A nanobody against the growth inhibitor PemK

The target, PemK from Sphingomonas: MTDFRPGALARVPFPYVDKNRLSHRPAVVVAVVPDGPEGPLLWVLMVTSAENPRWPGDIDVIDNHAAVGLPAPSLIRTAKIATVAARDAEWRGDIGPDLWAAVCERLGRHAQAWQSA

The starting nanobody, or binder: QVQLVESGGGLVQAGGSLRLSCAASGNISPIATVGWYRQTPGSQRELVATILIIGGKTAGNTNYVDSVKGRFTISGDNAKNTVYLQMSSLKPEDTAVYYCNLINTNLREGTTYQYWGQGTQVTVSS

Predicted complex (target, then binder):
């Protein structure tokens, strides 16, 4: 049994797909809750194409996308947080220490902005 | 290193409300979670609700199990380092011991540390 860790890149189901077809998207694991109702529950950041408009807090994965397991230039969207069951996720790699440090820094900005509002 | 102090349990009639509190102290990782779990005798504890903690503060991101959605709310008061579980429209099947849980991650070593409160009894009478 493979356990996800913070910094893992996963392929996860997307919540707005129709009932007849499920779409999967890349996501970065940021926290693991081990005792969810369907096994471990993952807190994830959604990853999207670098072709999409930027949001505040996006992290570019442009020149290094293949090295971290992303097939195309991408954005780690730190403002788009979701939960998924680990049993529904598929491990694809690890974003590495530099991108992880950027994730932690951007997530800290969100918490501080929430307080200052 | 982390201590959790729970309060707010008790006896309440069906349809009533209670608010559980979990006051946290100690060294909280830059990314952590707080969760409420419940357990009846002879069963495994089950997750009820969880909230993401970023930089020692609640980030507003929450998740609930289906059986409590719309009735329970997990929230935080960052000034008091306290997480709450507001329980409304209580049912007899919500009767359980409720535990607060905090999960830190040591990101350099890839290990997690879990901390548990002592538990507080919630009893919902019909």
């Amino acid at each position: 049994m493979t356990d996800f860790r913070p910094g893992a890149l996963a392929r996860v189901p997307f919540p707005y797909v129709d009932k007849n077809r499920l779409s999967h998207r890349p996501a970065v694991v940021v926290a693991v809750v081990p005792d969810g109702p369907e096994g471990p529950l993952l807190w994830v950041l959604m990853v999207t194409s670098a072709e999409n408009p930027r949001w505040p807090g996006d992290i570019d994965v442009i020149d290094n996308h293949a090295a971290v397991g992303l097939p195309a230039p991408s954005l780690i969207r730190t403002a788009k947080i979701a939960t998924v069951a680990a049993r529904d996720a598929e491990w694809r790699g690890d974003i590495g220490p530099d991108l992880w440090a950027a994730v932690c820094e951007r997530l800290g900005r969100h918490a501080q902005a929430w307080q200052s509002a | 290193q982390v201590q959790l102090v729970e309060s707010g349990g008790g006896l309440v009639q069906a349809g009533g409300s209670l608010r559980l509190s979990c006051a946290a102290s100690g060294n909280i990782s830059p990314i952590a979670t707080v969760g409420w779990y419940r357990q009846t005798p002879g069963s495994q504890r089950e997750l009820v609700a969880t909230i993401l903690i970023i930089g020692g503060k609640t980030a507003g991101n929450t998740n609930y199990v289906d059986s409590v959605k719309g009735r329970f709310t997990i929230s935080g008061d960052n000034a008091k380092n306290t997480v709450y579980l507001q329980m409304s429209s209580l049912k007899p099947e919500d009767t359980a011991v409720y535990y607060c849980n905090l999960i830190n991650t040591n990101l350099r070593e890839g290990t997690t540390y879990q901390y548990w409160g002592q538990g507080t009894q919630v009893t919902v009478s019909s």

The site was largely nonpolar. The binder's CDR1 and CDR2 loops lay against target strands bearing Val30, Val33, Trp43 and Ile81 and a helix bearing Trp100 and Leu107. CDR3 reached target Pro6 and Trp100, while framework residues met Asp35, Pro37, Leu41 and Thr83.

All structures and outcomes here are model predictions, untested by experiment. Numbering is sequential along each chain, without an antibody scheme. Each candidate carried binder mutations made on the working design, the best so far, and was compared with it.

(1) Lysine 57 to serine shortened a CDR2 residue that had no steady target contact. The mutation was predicted to destabilize the complex. Serine made no contact either. Binder Asn78 gained a hydrogen bond to target Trp114, but contacts with target Val30, Thr83 and Trp100 were lost, suggesting an indirect effect.

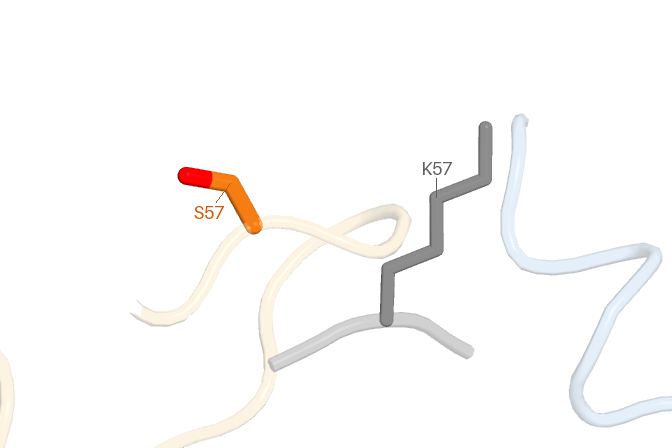
Lysine 57 to serine, with no target residue near enough to draw; close-ups show old side chains gray, new ones orange and target residues blue. In every panel, a dashed line is a polar contact in that particular model; the discussion ignores those that don't recur across predictions.

(2) Threonine 50 to tyrosine was combined with leucine 107 to valine. The original residues rested on target Trp43 and Trp100, respectively. The candidate was far inferior by the score, and no reliable binding geometry emerged. Tyrosine may have crowded Trp43, although the two effects could not be separated.

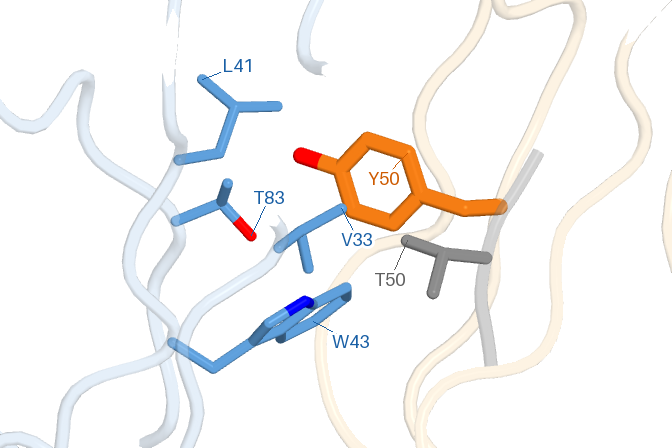
Threonine 50 to tyrosine, with target Val33, Leu41, Trp43 and Thr83.

(3) Isoleucine 54 to valine trimmed a side chain lying against target Leu107. The score was essentially unchanged, and isoleucine stayed. Valine touched both Leu107 and Ala111, so this helical surface apparently accepted either branched hydrocarbon.

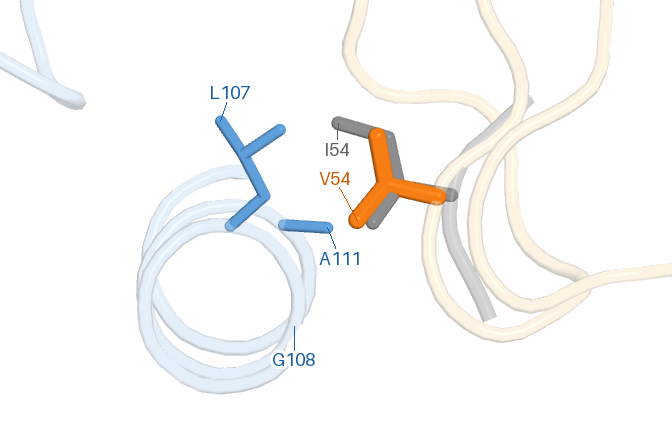
Isoleucine 54 to valine, with target Leu107, Gly108 and Ala111.

(4) Threonine 50 to glutamate and isoleucine 54 to glutamine altered the contacts with target Trp43 and Leu107. Strong destabilization was predicted, and the binder could not be placed with confidence. Burying either a carboxylate or an amide against nonpolar residues could have cost hydration without compensation.

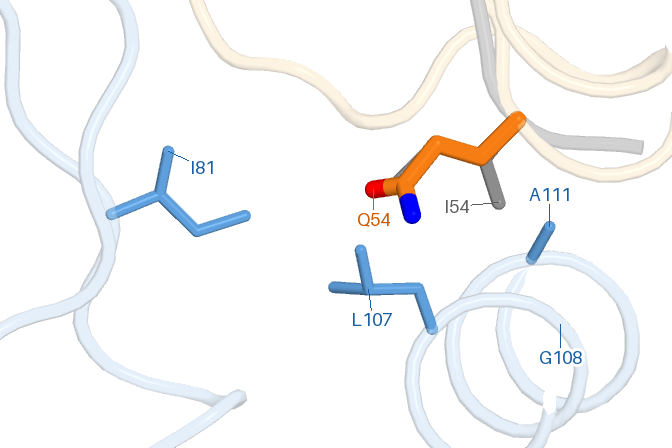
Isoleucine 54 to glutamine, overlaid on the earlier pose, with target Ile81, Leu107, Gly108 and Ala111.

(5) Threonine 50 to arginine and isoleucine 54 to methionine changed the same neighbors of target Trp43 and Leu107. This pair proved far inferior by the score, again without a dependable pose. Every enlargement of position 50 had fared badly whatever its charge, hinting at limited room, though each had a companion mutation.

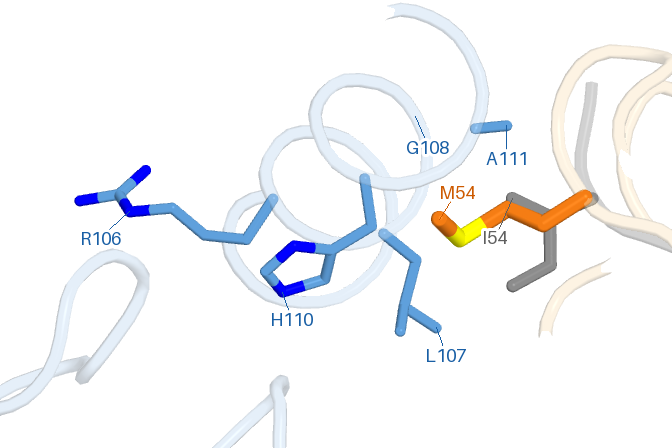
Isoleucine 54 to methionine, overlaid on the earlier pose, with target Arg106, Leu107, Gly108, His110 and Ala111.

(6) Leucine 52 to phenylalanine put a ring where leucine had met target Trp43 and Ile81. It was predicted to destabilize the complex greatly. The ring kept both partners and reached Ala82 and Thr83, but the binder shifted, giving up contacts with target Val33, Asp35 and Trp100 while gaining others. The extra bulk probably displaced the surrounding interface.

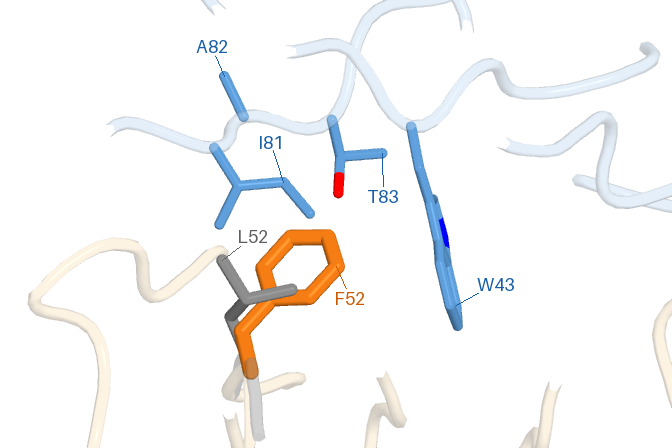
Leucine 52 to phenylalanine, with target Trp43, Ile81, Ala82 and Thr83.

(7) Leucine 107 to threonine replaced a CDR3 side chain in contact with target Trp100. Superior by the score, this candidate became the working design. Threonine only grazed Trp100 and Cys104, so the contacts did not explain the gain. A smaller, more polar residue may have suited the loop better.

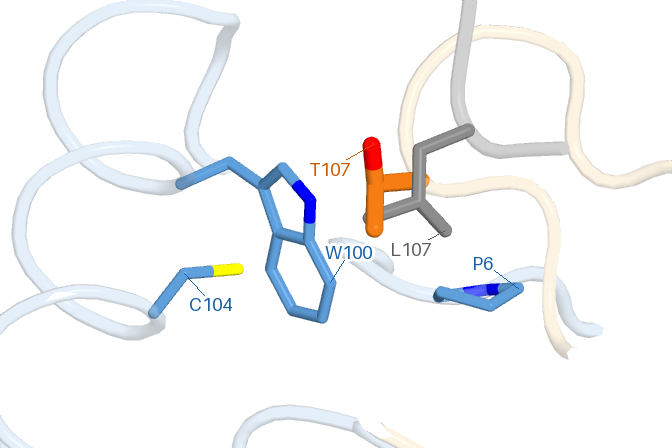
Leucine 107 to threonine, with target Pro6, Trp100 and Cys104.

(8) Lysine 57 to arginine accompanied threonine 105 to valine. The lysine had no steady partner, and the threonine lay on target Pro6. Predicted stability hardly moved, and neither mutation was kept. Arginine stayed unengaged, while valine added target Ala31 and Trp100, a gain perhaps offset by binder Ile31 losing target Val30.

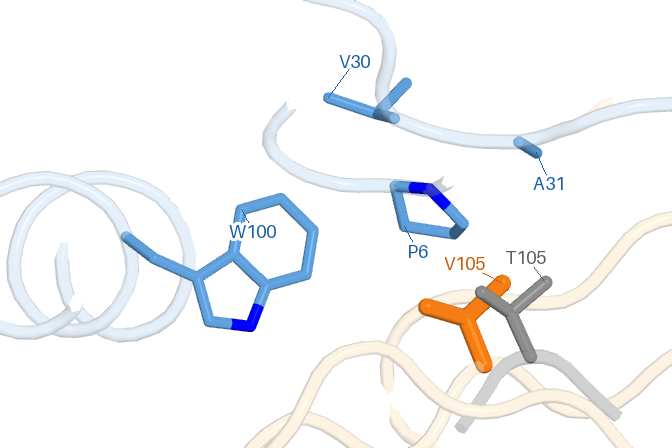
Threonine 105 to valine, with target Pro6, Val30, Ala31 and Trp100.

(9) Threonine 33 to valine exchanged a hydroxyl for a methyl group beside target Val33. The result was inferior by the score. The new valine also reached target Trp43, and binder Arg108 met target Trp100. These additions did not account for the decline; the hydroxyl may have served the binder's own structure.

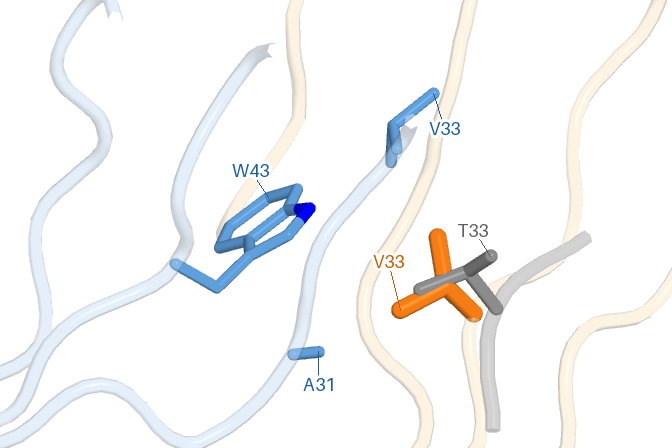
Threonine 33 to valine, with target Ala31, Val33 and Trp43.

(10) Leucine 52 to valine shortened the residue facing target Trp43 and Ile81. A large loss of stability was predicted, although valine retained both partners. Taken with the phenylalanine result, this suggested a space matched closely to leucine's length and shape.

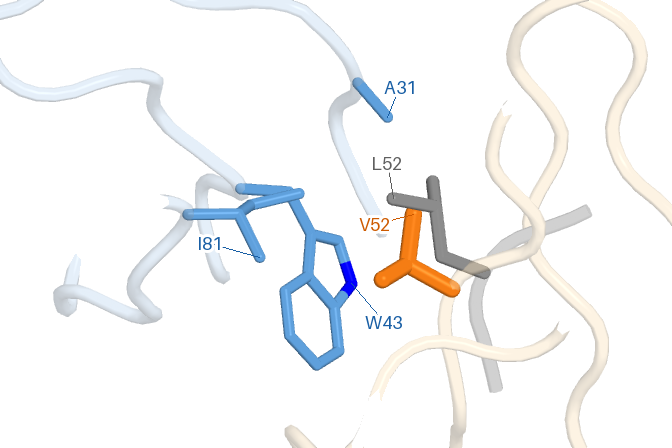
Leucine 52 to valine, with target Ala31, Trp43 and Ile81.

(11) Isoleucine 51 to leucine was paired with threonine 105 to arginine. The isoleucine only brushed target Trp43, and the threonine contacted Pro6. By the score the candidate was far inferior, and its placement was uncertain. A long, charged residue may have fitted poorly where threonine and valine were accommodated, but leucine could also have contributed.

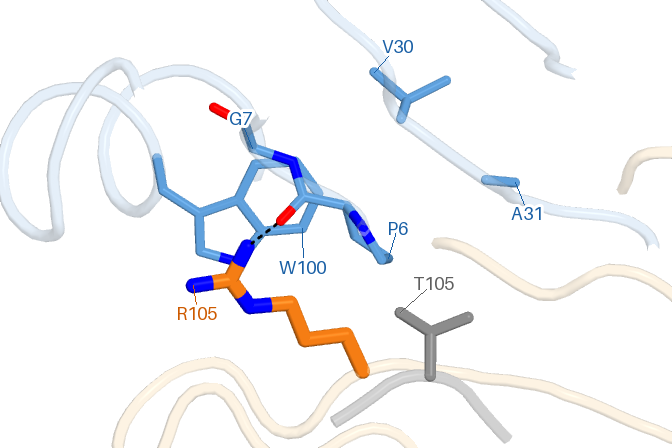
Threonine 105 to arginine, with target Pro6, Gly7, Val30, Ala31 and Trp100.

(12) Leucine 52 to tryptophan came with threonine 107 to leucine, a reversion. The outgoing leucine sat against target Trp43 and Ile81, and the threonine lightly touched Trp100 and Cys104. The pair was predicted to destabilize the complex severely, and no credible pose remained. Since the starting binder had tolerated Leu107, the bulky tryptophan was the likelier cause.

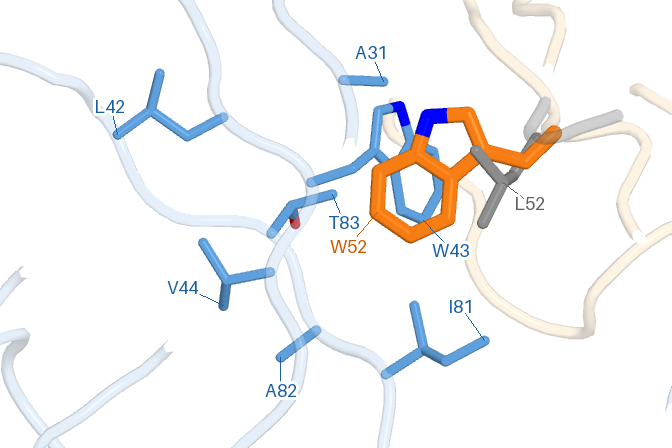
Leucine 52 to tryptophan, overlaid on the earlier pose, with target Ala31, Leu42, Trp43, Val44, Ile81, Ala82 and Thr83.

(13) Glycine 55 to alanine and glycine 110 to arginine added two side chains. The first glycine had no steady contact, and the second skimmed target Pro6. Together they were predicted to stabilize the complex, and both entered the working design. Alanine just reached target Ala111. Arginine lay against target Pro6 and Trp100, hydrogen-bonded to the Pro6 backbone and formed a salt bridge with Asp94. These interactions plausibly outweighed repulsion from target Arg5 and binder Ile31's loss of target Val30 and Leu107, though neither mutation was tested alone.

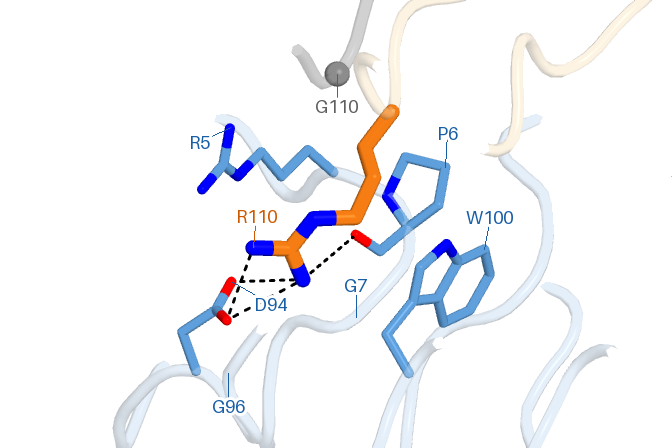
Glycine 110 to arginine, with target Arg5, Pro6, Gly7, Asp94, Gly96 and Trp100.

(14) Lysine 57 to arginine was tried with glutamine 114 to glutamate. The lysine by now contacted target Ala111 and Gln115, and the glutamine rested on Pro34. The candidate came out inferior by the score. Arginine only grazed target Leu107, glutamate scarcely touched Pro34, and binder Arg110 lost its packing against target Pro6. A negative charge near target Asp35 may have been unfavorable.

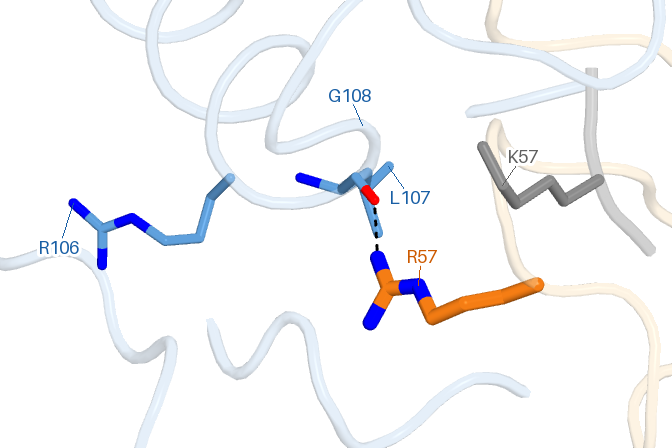
Lysine 57 to arginine, with target Arg106, Leu107 and Gly108.

(15) Proline 30 to leucine was joined to lysine 57 to arginine. The proline had no steady partner, while the lysine lay on target Ala111 and Gln115. Stabilization was predicted, and the working design took both mutations. Leucine covered target Cys104, and arginine hydrogen-bonded to the Ala111 backbone and leaned on Trp114. Binder Ile31 regained target Leu107, and binder Asn78 bonded to the target's Gln115 backbone. Arginine had brought no gain in its other pairings, so any benefit probably depended on context.

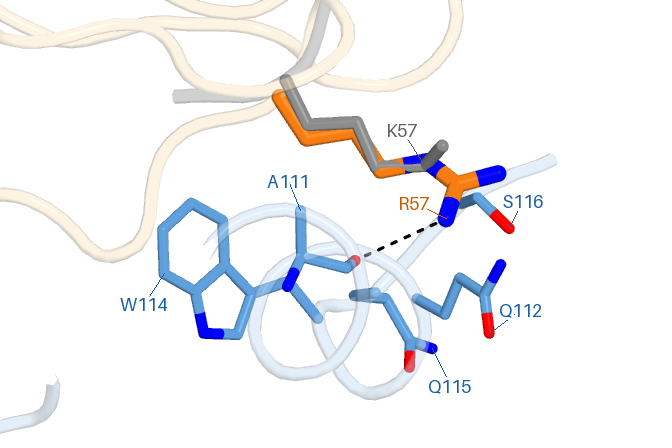
Lysine 57 to arginine, with target Ala111, Gln112, Trp114, Gln115 and Ser116.

(16) Threonine 50 to serine and isoleucine 103 to serine shrank residues lying on target Trp43 and Val33, respectively. The combination was predicted to destabilize the complex. Binder Ser50 hydrogen-bonded to target Trp43, but binder Ser103 made only glancing contacts, and the bonds to the target's Ala111 and Gln115 backbones disappeared. New contacts around target Pro34 apparently could not make up for these losses.

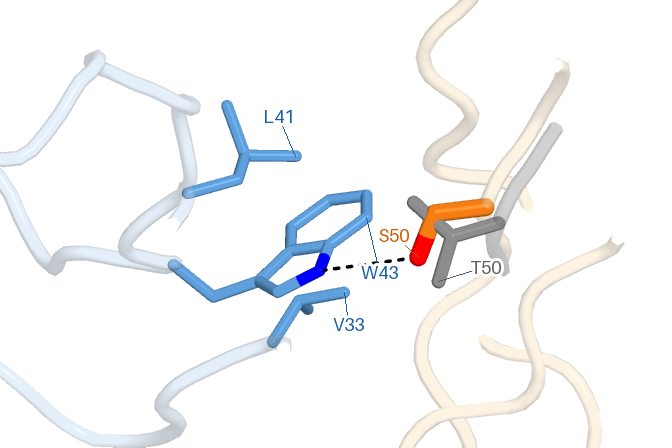
Threonine 50 to serine, with target Val33, Leu41 and Trp43.

Candidate 15 was the best overall, far superior to the start by the score and with a confidently modelled interface. It carried Leu30, Ala55, Arg57, Thr107 and Arg110.

Its sequence: QVQLVESGGGLVQAGGSLRLSCAASGNISLIATVGWYRQTPGSQRELVATILIIAGRTAGNTNYVDSVKGRFTISGDNAKNTVYLQMSSLKPEDTAVYYCNLINTNTRERTTYQYWGQGTQVTVSS

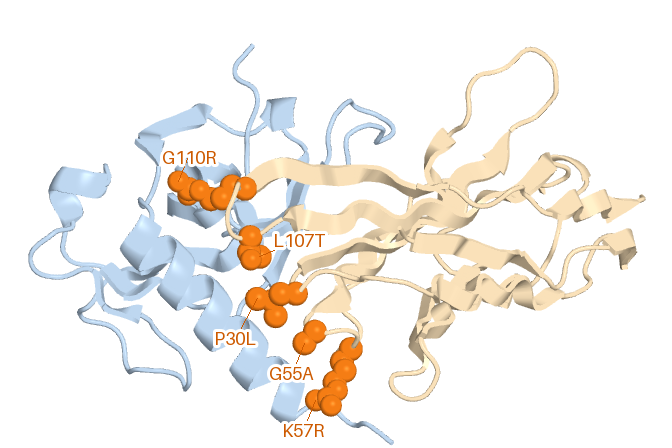
The final complex, with the target pale blue, the binder pale orange and mutated side chains as orange spheres.

The predictions favored a closely fitted, mostly nonpolar center. Target Trp43 and Ile81 were best served by binder Leu52, flanked by Thr33, Thr50 and Asn61. Binder Ile103 covered target Val33, and binder Asn63 hydrogen-bonded to target Thr83. The target helix suited aliphatic residues at binder positions 30, 31 and 54, with isoleucine or valine acceptable at 54. In CDR3, threonine or valine at 105 met target Pro6, and threonine was preferred to leucine at 107, where the final model showed a backbone hydrogen bond to target Trp100.

Added charge appeared in favored designs where it found a partner: binder Arg110 with target Asp94, and binder Arg57 with the target's Ala111 backbone. The predictions argued against resizing position 52, valine at 33 and serine at 57. Less certainly, because the mutations came in pairs, they disfavored large or charged residues at 50 and 105, serines at 50 and 103, and glutamate at 114.